Researcher: The target is a PaREP1 family protein from Sulfolobaceae.

Target sequence: MSLSLQPSGMKTLTEIEFADFYFDKAEKEEDLREKAEMLYEVVNLGLKALAEYFGFEEGSRSEIALRLSDILGEWVEDAWNLALSLHYYIYVEGIVDEEYINEAEKRVEEFIKNVKEAIYD

Starting binder: NDDDFDIEDLTEKELANLLKSAKRIVKSIVDRYKASGDKEKAIAFLRGYGKLVNSEEMKEFLKELIKELQ

The predicted pose of the binder on its target:
Amino acid sequence: MSLSLQPSGMKTLTEIEFADFYFDKAEKEEDLREKAEMLYEVVNLGLKALAEYFGFEEGSRSEIALRLSDILGEWVEDAWNLALSLHYYIYVEGIVDEEYINEAEKRVEEFIKNVKEAIYD
Amino acid sequence: NDDDFDIEDLTEKELANLLKSAKRIVKSIVDRYKASGDKEKAIAFLRGYGKLVNSEEMKEFLKELIKELQ
């Protein structure tokens, strides 16, 4: 069987690796707009990893986050709404605020930790 | 699919939830300044942020936080 080395969940592990990569870049990013975009992508990737791992891939990302929150806790939906707020401010309001983005960074870091605990533990 | 997806097509519920999240972030920043005794920095942040936002709901929230600090 030539595919025996590709277990289900390989996409999940790749998404976590990319989430870590984007978070490491975001920590070092001096352009606040780029930093916010990277933080949004980290949450997006973490949510995709959870959705694939737990099998909740139907519907909008907001609907998926809500369903995952029912089994994992409010931290999933909280992270998704934070990510939406980052995009909303940049693209709808045109706002880039350093203190807001740096506080968001702390919460995204906690989100990645929680994703890893949910999947690896 | 579009990873930036239609930010312009947010539902009313999605908008309400993201604004609730935004308020939570602002409150965390203020609480951190209060804990360190830096009320003046909290007020400066709130006033600066208030000049940037267009949402009347957010403007009112920021004004209430300033009032509580004074």

Modeller: Every structure and binding outcome here is a computed prediction, and none has been measured.

Researcher: Binder loop residue N54 hydrogen-bonds to target E93, including through its backbone. Does N54D retain, exceed or fall short of the starting design's binding?

Modeller: It falls far short in the prediction, with no reliable placement on the target. Aspartate puts a negative charge beside a glutamate, so repulsion is likely. The start remains the working design.

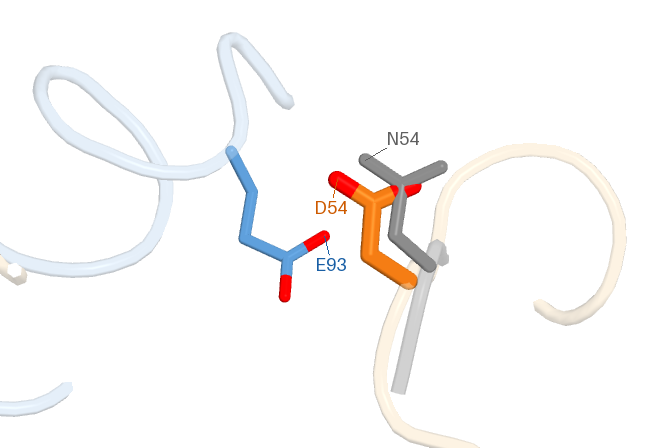
N54D overlaid on the earlier pose near target E93, with the old side chain gray, the new one orange and target residues blue. In every panel, a dashed line is a polar contact in that particular model; only those that persist from model to model count as bonds in the text.

Researcher: R24, in the binder's first helix, forms a salt bridge with target D78. Claim: R24K binds better. Agree?

Modeller: Disagree; predicted binding is about equal. Lysine keeps the bridge, so either positive side chain seems adequate. R24 stays.

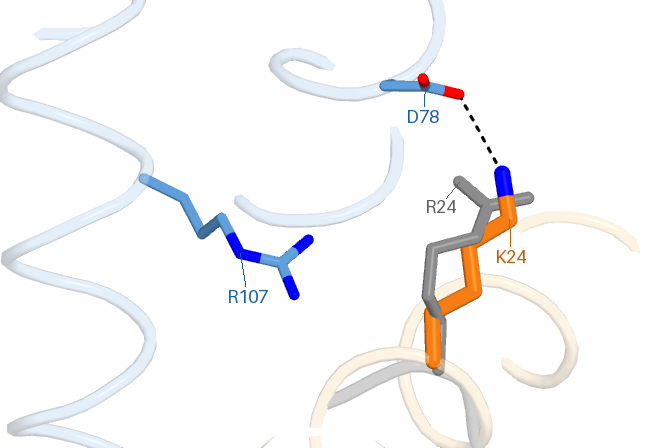
R24K with target D78 and R107.

Researcher: In that helix, I25 rests against target L82, Y100, E103 and R107, while R32 pairs with E103 near the like-charged K106. My colleague thinks I25T with R32M binds more poorly. Is that true?

Modeller: Yes, predicted binding is weaker, so both are dropped. T25 leaves L82 and hydrogen-bonds to R107, which binder S28 no longer does. M32 loses the salt bridge and only grazes K106. Either substitution could be responsible, and a new contact from binder V26 to target Y100 does not compensate.

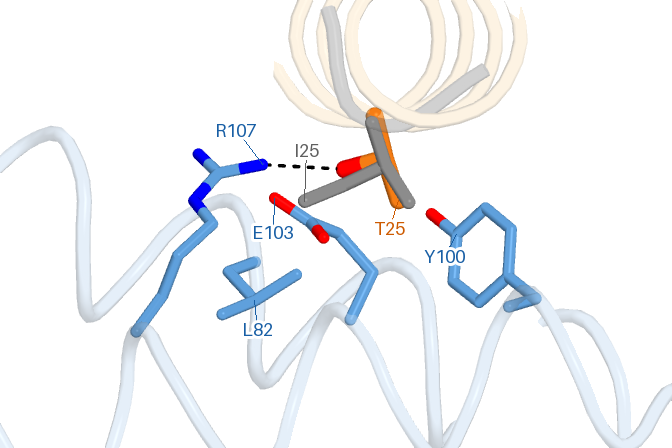
I25T with target L82, Y100, E103 and R107.

Researcher: Next, I25V comes with S28G. The serine, one turn along, touches target E103 and hydrogen-bonds to R107. Summarise the consequence.

Modeller: Enhanced predicted binding, making this the working design. V25 keeps only Y100 and E103, and G28 hardly reaches the target. However, binder R32 now packs against E103, and binder D2 gains a salt bridge to target R61. Smaller side chains may let the helix settle better, though neither substitution can be credited alone.

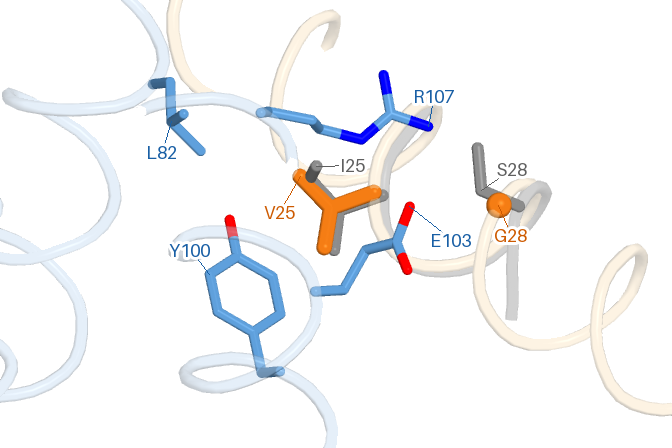
I25V and S28G with target L82, Y100, E103 and R107.

Researcher: I7, in the binder's opening loop, lies against target H87, Y88 and V92. Does I7L weaken or strengthen the association?

Modeller: Neither, by prediction. Leucine keeps those partners and adds Y91, while the D2 bridge disappears. The patch seems to accept either hydrophobic shape, and I7 stays.

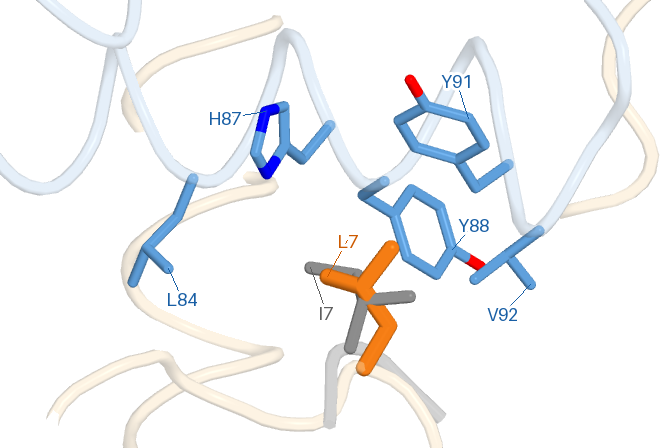
I7L with target L84, H87, Y88, Y91 and V92.

Researcher: E14, early in the first helix, touches and hydrogen-bonds to target S62. Is E14K worth pursuing?

Modeller: No, it is predicted to bind far worse, without a dependable pose. Lysine cannot accept that hydrogen bond, and its charge may be unwelcome near target R61.

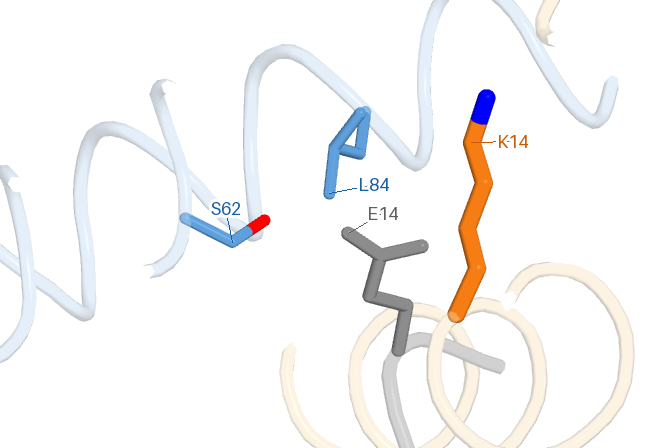
E14K overlaid on the earlier pose, with target S62 and L84.

Researcher: Mid-helix, A22 contacts target Y89 and Y100, and V25 contacts Y100 and E103. Does A22L with V25Y match, exceed or fall short of the working design?

Modeller: It falls far short in the prediction, and the pose becomes uncertain. Two bulkier side chains facing Y100 may crowd the interface, but their effects cannot be separated.

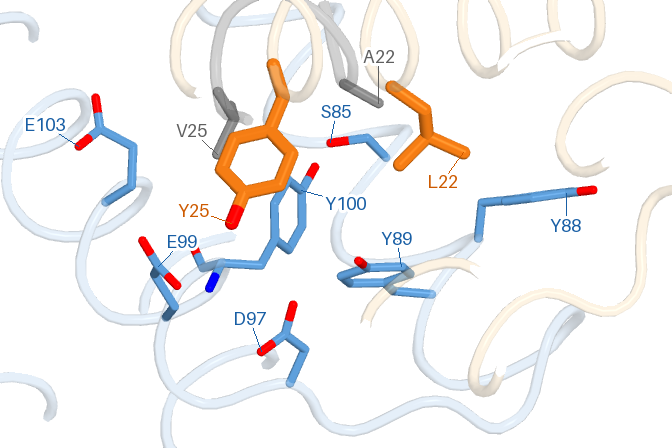
A22L and V25Y with target residues including Y89, Y100 and E103.

Researcher: Further along, I29 sits against target E99 and E103. Claim: I29M is the better binder. Agree?

Modeller: Disagree; predicted binding is much worse, with no convincing complex. Compact, branched isoleucine may fit against the glutamates' carbon stems in a way that longer, flexible methionine cannot.

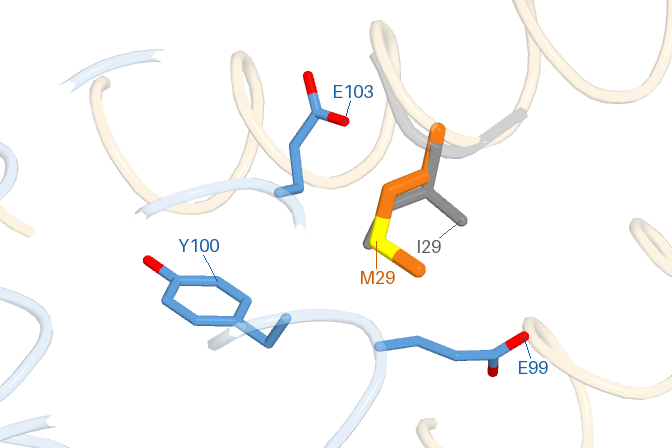
I29M overlaid on the earlier pose, with target E99, Y100 and E103.

Researcher: Now I7E, at the target's H87, Y88 and V92 patch, joins N17V, whose first-helix asparagine only brushes target N81. Is my colleague right to expect poorer binding?

Modeller: Yes, far poorer in the model, which finds no trustworthy pose. A charge on that largely nonpolar patch is a plausible cause, although valine, which suits helices poorly, could contribute.

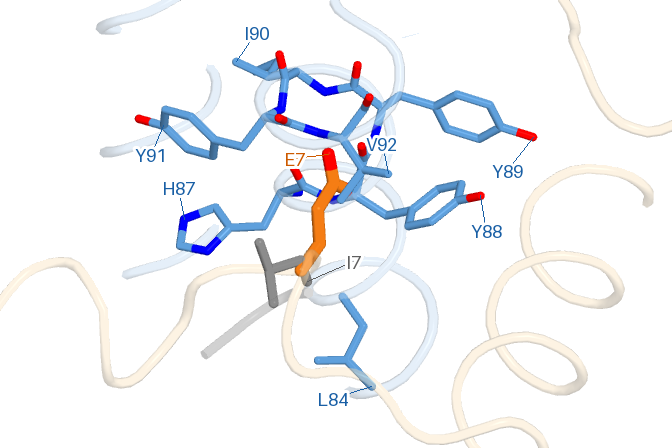
I7E overlaid on the earlier pose, with target residues including H87, Y88 and V92.

Researcher: Y33, at the end of the first helix, leans on target E99 and hydrogen-bonds to it. What is the consequence of Y33L?

Modeller: Reduced predicted binding, so Y33 stays. Leucine makes no lasting target contact, binder R32 loses its packing against E103 and K106, and the D2 bridge goes. Tyrosine's reach and hydroxyl probably secure this end of the helix.

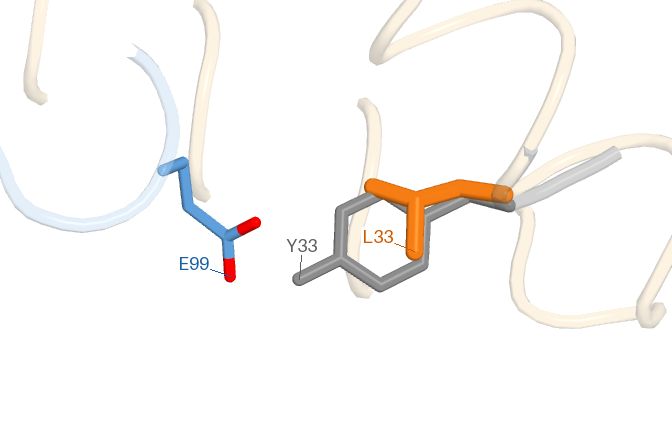
Y33L with target E99.

Researcher: L18, in the same helix, nestles among target L84, S85 and Y88. Does L18F weaken or strengthen the association?

Modeller: It weakens it greatly in the prediction, leaving no well-defined pose. Both residues are hydrophobic, so the rigid ring is probably the wrong size or shape for this spot.

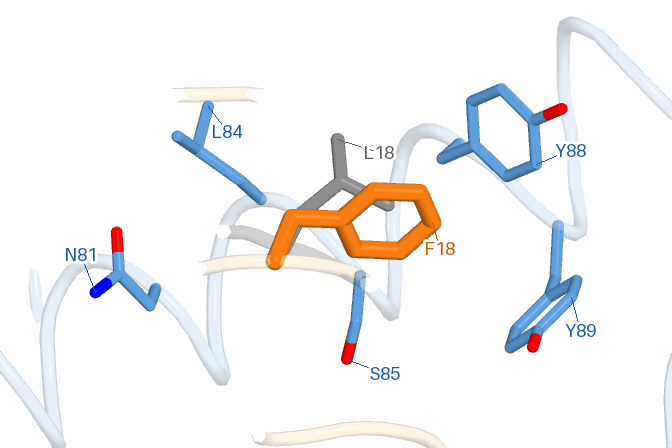
L18F with target N81, L84, S85, Y88 and Y89.

Researcher: First-helix L15 touches target Y88, and second-helix L52 touches target I95. Is L15Y with L52F worth pursuing?

Modeller: No, modelled binding is far worse and the placement unreliable. Either aromatic ring might crowd the target or disturb the binder's own helix packing.

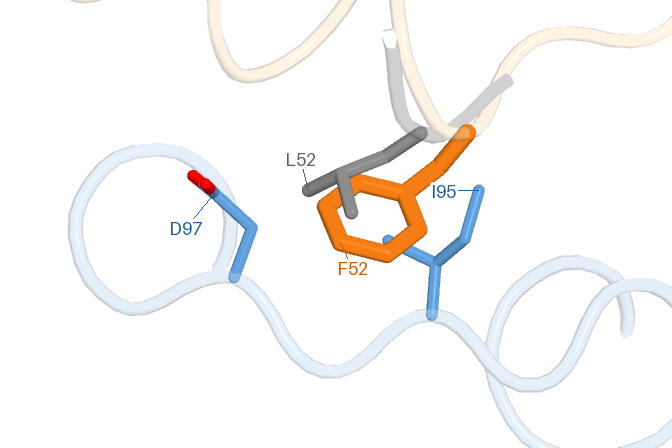
L52F overlaid on the earlier pose, with target I95 and D97.

Researcher: Back to A22, against target Y89 and Y100. Does A22R retain, exceed or fall short of the working design's binding?

Modeller: It is predicted to fall far short, with no credible pose. Arginine's very long, charged side chain may be hard to bury beside those tyrosines.

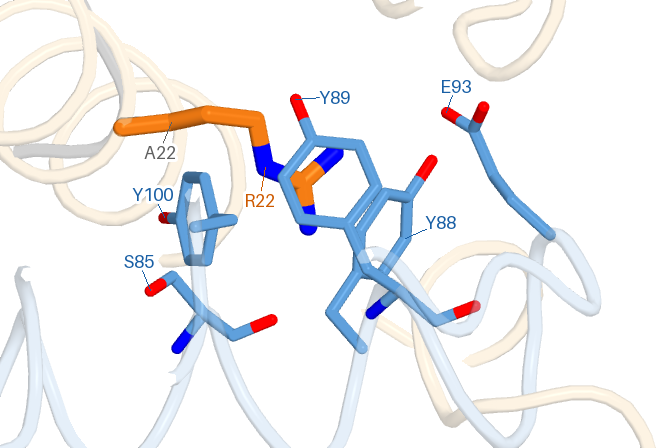
A22R overlaid on the earlier pose, with target residues including Y89 and Y100.

Researcher: Neighbouring S21 touches target N81 and hydrogen-bonds to the backbone of L82, while V25 faces Y100 and E103. Claim: S21I with V25I binds better. Agree?

Modeller: Disagree; it is computed to bind far worse and finds no settled position. The starting design accommodated I25, so suspicion falls on S21I, which replaces a small hydrogen-bonding group with bulk. The pair does not prove that, though.

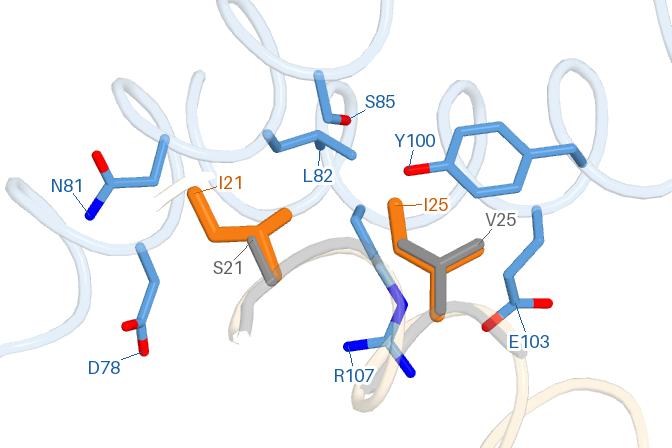
S21I and V25I overlaid on the earlier pose, with target residues including N81, L82, Y100 and E103.

Researcher: L10, in the opening loop, contacts target L84. My colleague expects L10V to bind more poorly. Your opinion?

Modeller: No, predicted binding is comparable. Valine has no persistent target contact and the D2 bridge is lost, suggesting that neither interaction matters much. L10 stays.

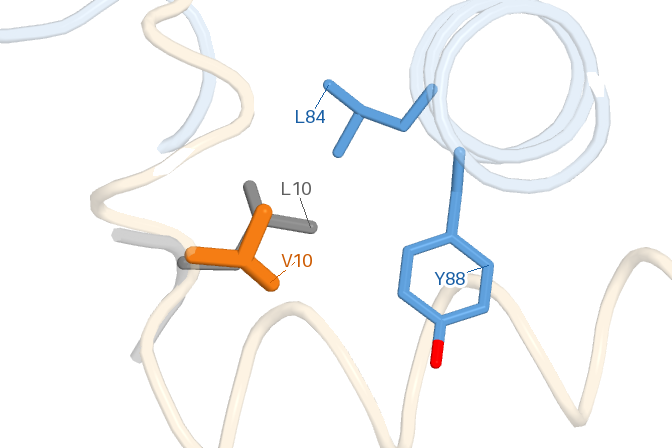
L10V with target L84 and Y88.

Researcher: E8, in that loop, makes no consistent contact with the target. Summarise the consequence of E8Y.

Modeller: Enhanced predicted binding, and Y8 joins the working design. It lies against target Y91 and V92 and hydrogen-bonds to the Y91 backbone. A ring with a polar tip probably extends the interface onto surface that glutamate left unused.

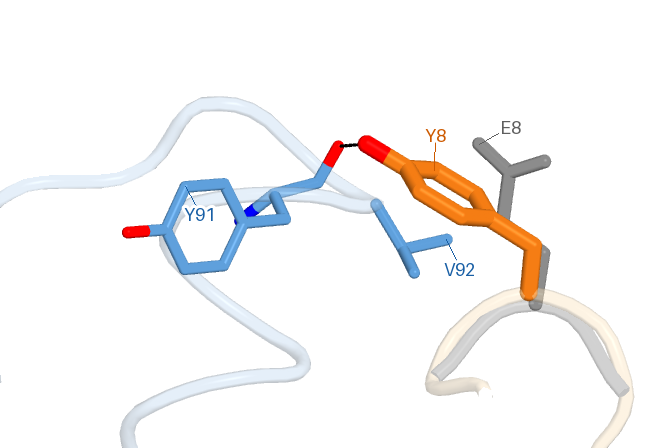
E8Y with target Y91 and V92.

Researcher: A22 still faces target Y89 and Y100. Does A22Q weaken or strengthen the association?

Modeller: It strengthens it in the prediction and is carried forward. Glutamine keeps both contacts and hydrogen-bonds to Y89. The backbones of binder L18 and L19 also bond to Y89, and L18 packs against it. This seems to outweigh binder I7 leaving Y88 and binder Y8 leaving Y91. The site evidently has room for a longer side chain, and a neutral amide may suit the tyrosine's hydroxyl where arginine did not.

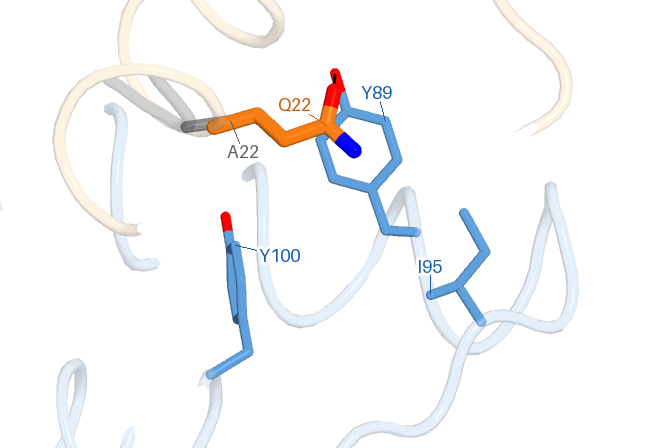
A22Q with target Y89, I95 and Y100.

Researcher: Loop residue N54 now only skims target E93. Is N54Q worth pursuing?

Modeller: Not for binding, which is predicted to be about the same, so N54 stays. Glutamine touches E93 and hydrogen-bonds to its backbone without evident benefit. Tolerance of both amides supports charge as the trouble with aspartate.

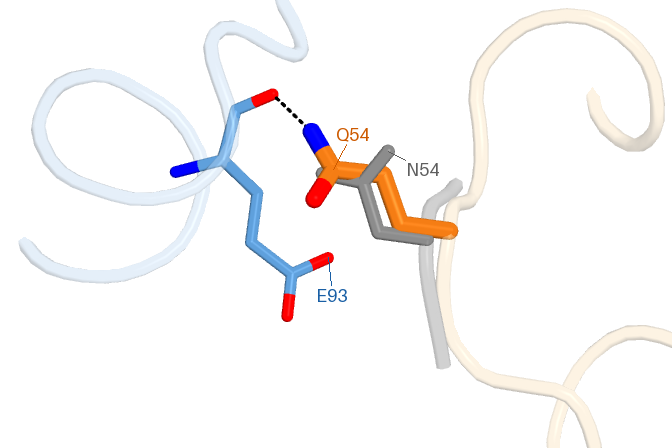
N54Q with target E93.

Researcher: D3, in the opening loop, makes marginal contact with target R61, while Q22 bonds to Y89 and touches Y100. Does D3E with Q22S retain, exceed or fall short of the working design's binding?

Modeller: It falls far short in the prediction, with no secure pose. Serine may be too short to sustain the Y89 network, but alanine was tolerated there, so lost contacts are an incomplete explanation. D3E may contribute.

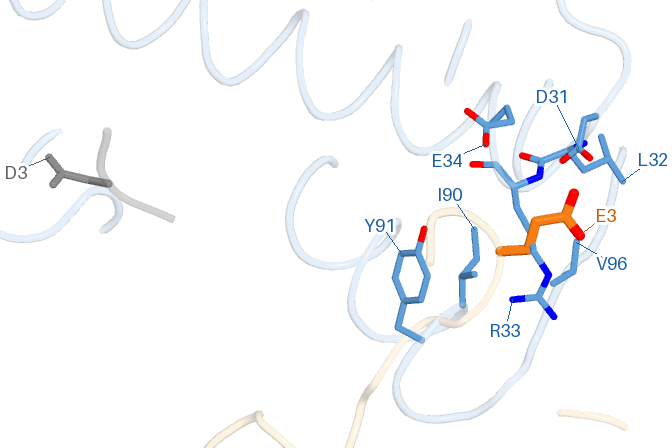
D3E overlaid on the earlier pose, with target residues including R33, E34 and Y91.

Researcher: Which design is best overall?

Modeller: The one carrying E8Y, A22Q, I25V and S28G. It is predicted to bind far better than the start, with a confidently modelled interface.

Final binder: NDDDFDIYDLTEKELANLLKSQKRVVKGIVDRYKASGDKEKAIAFLRGYGKLVNSEEMKEFLKELIKELQ

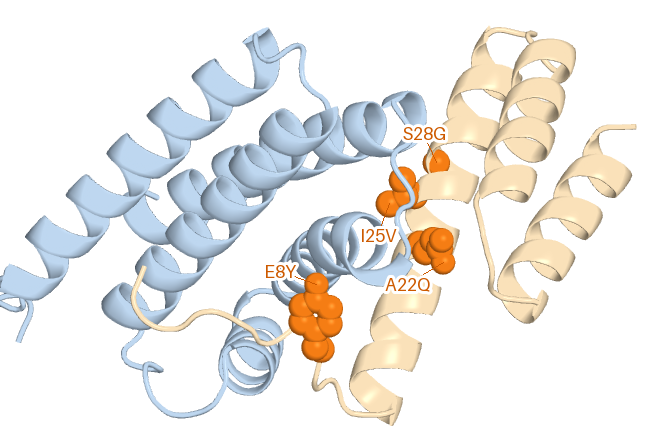
The final complex, with the target pale blue, the binder pale orange and the substituted side chains as orange spheres.

Researcher: What does this target want from a binder?

Modeller: The predictions favor a closely fitting first helix. They favor leucine at binder position 18 against target L84, S85, Y88 and Y89, a small hydrogen-bonding serine at 21, and glutamine at 22 for Y89. Valine at 25 and glycine at 28 are favored as a pair. I29, R32 and Y33 cover target E99 and E103, glutamate is preferred to lysine at 14, and either arginine or lysine at 24 serves target D78.

Around that helix, the opening loop benefits from an aliphatic residue at 7 and tyrosine at 8 near target V92. Binder Y49, L52 and V53 cover target I95, though none was varied alone.

The predictions argue against aspartate at 54, arginine at 22, phenylalanine at 18, methionine at 29 and leucine at 33. Paired substitutions also caution, less directly, against charge at 7 and extra bulk at 15, 21, 25 and 52. Overall, they favor a snug fit with well-placed hydrogen bonds over simply larger side chains.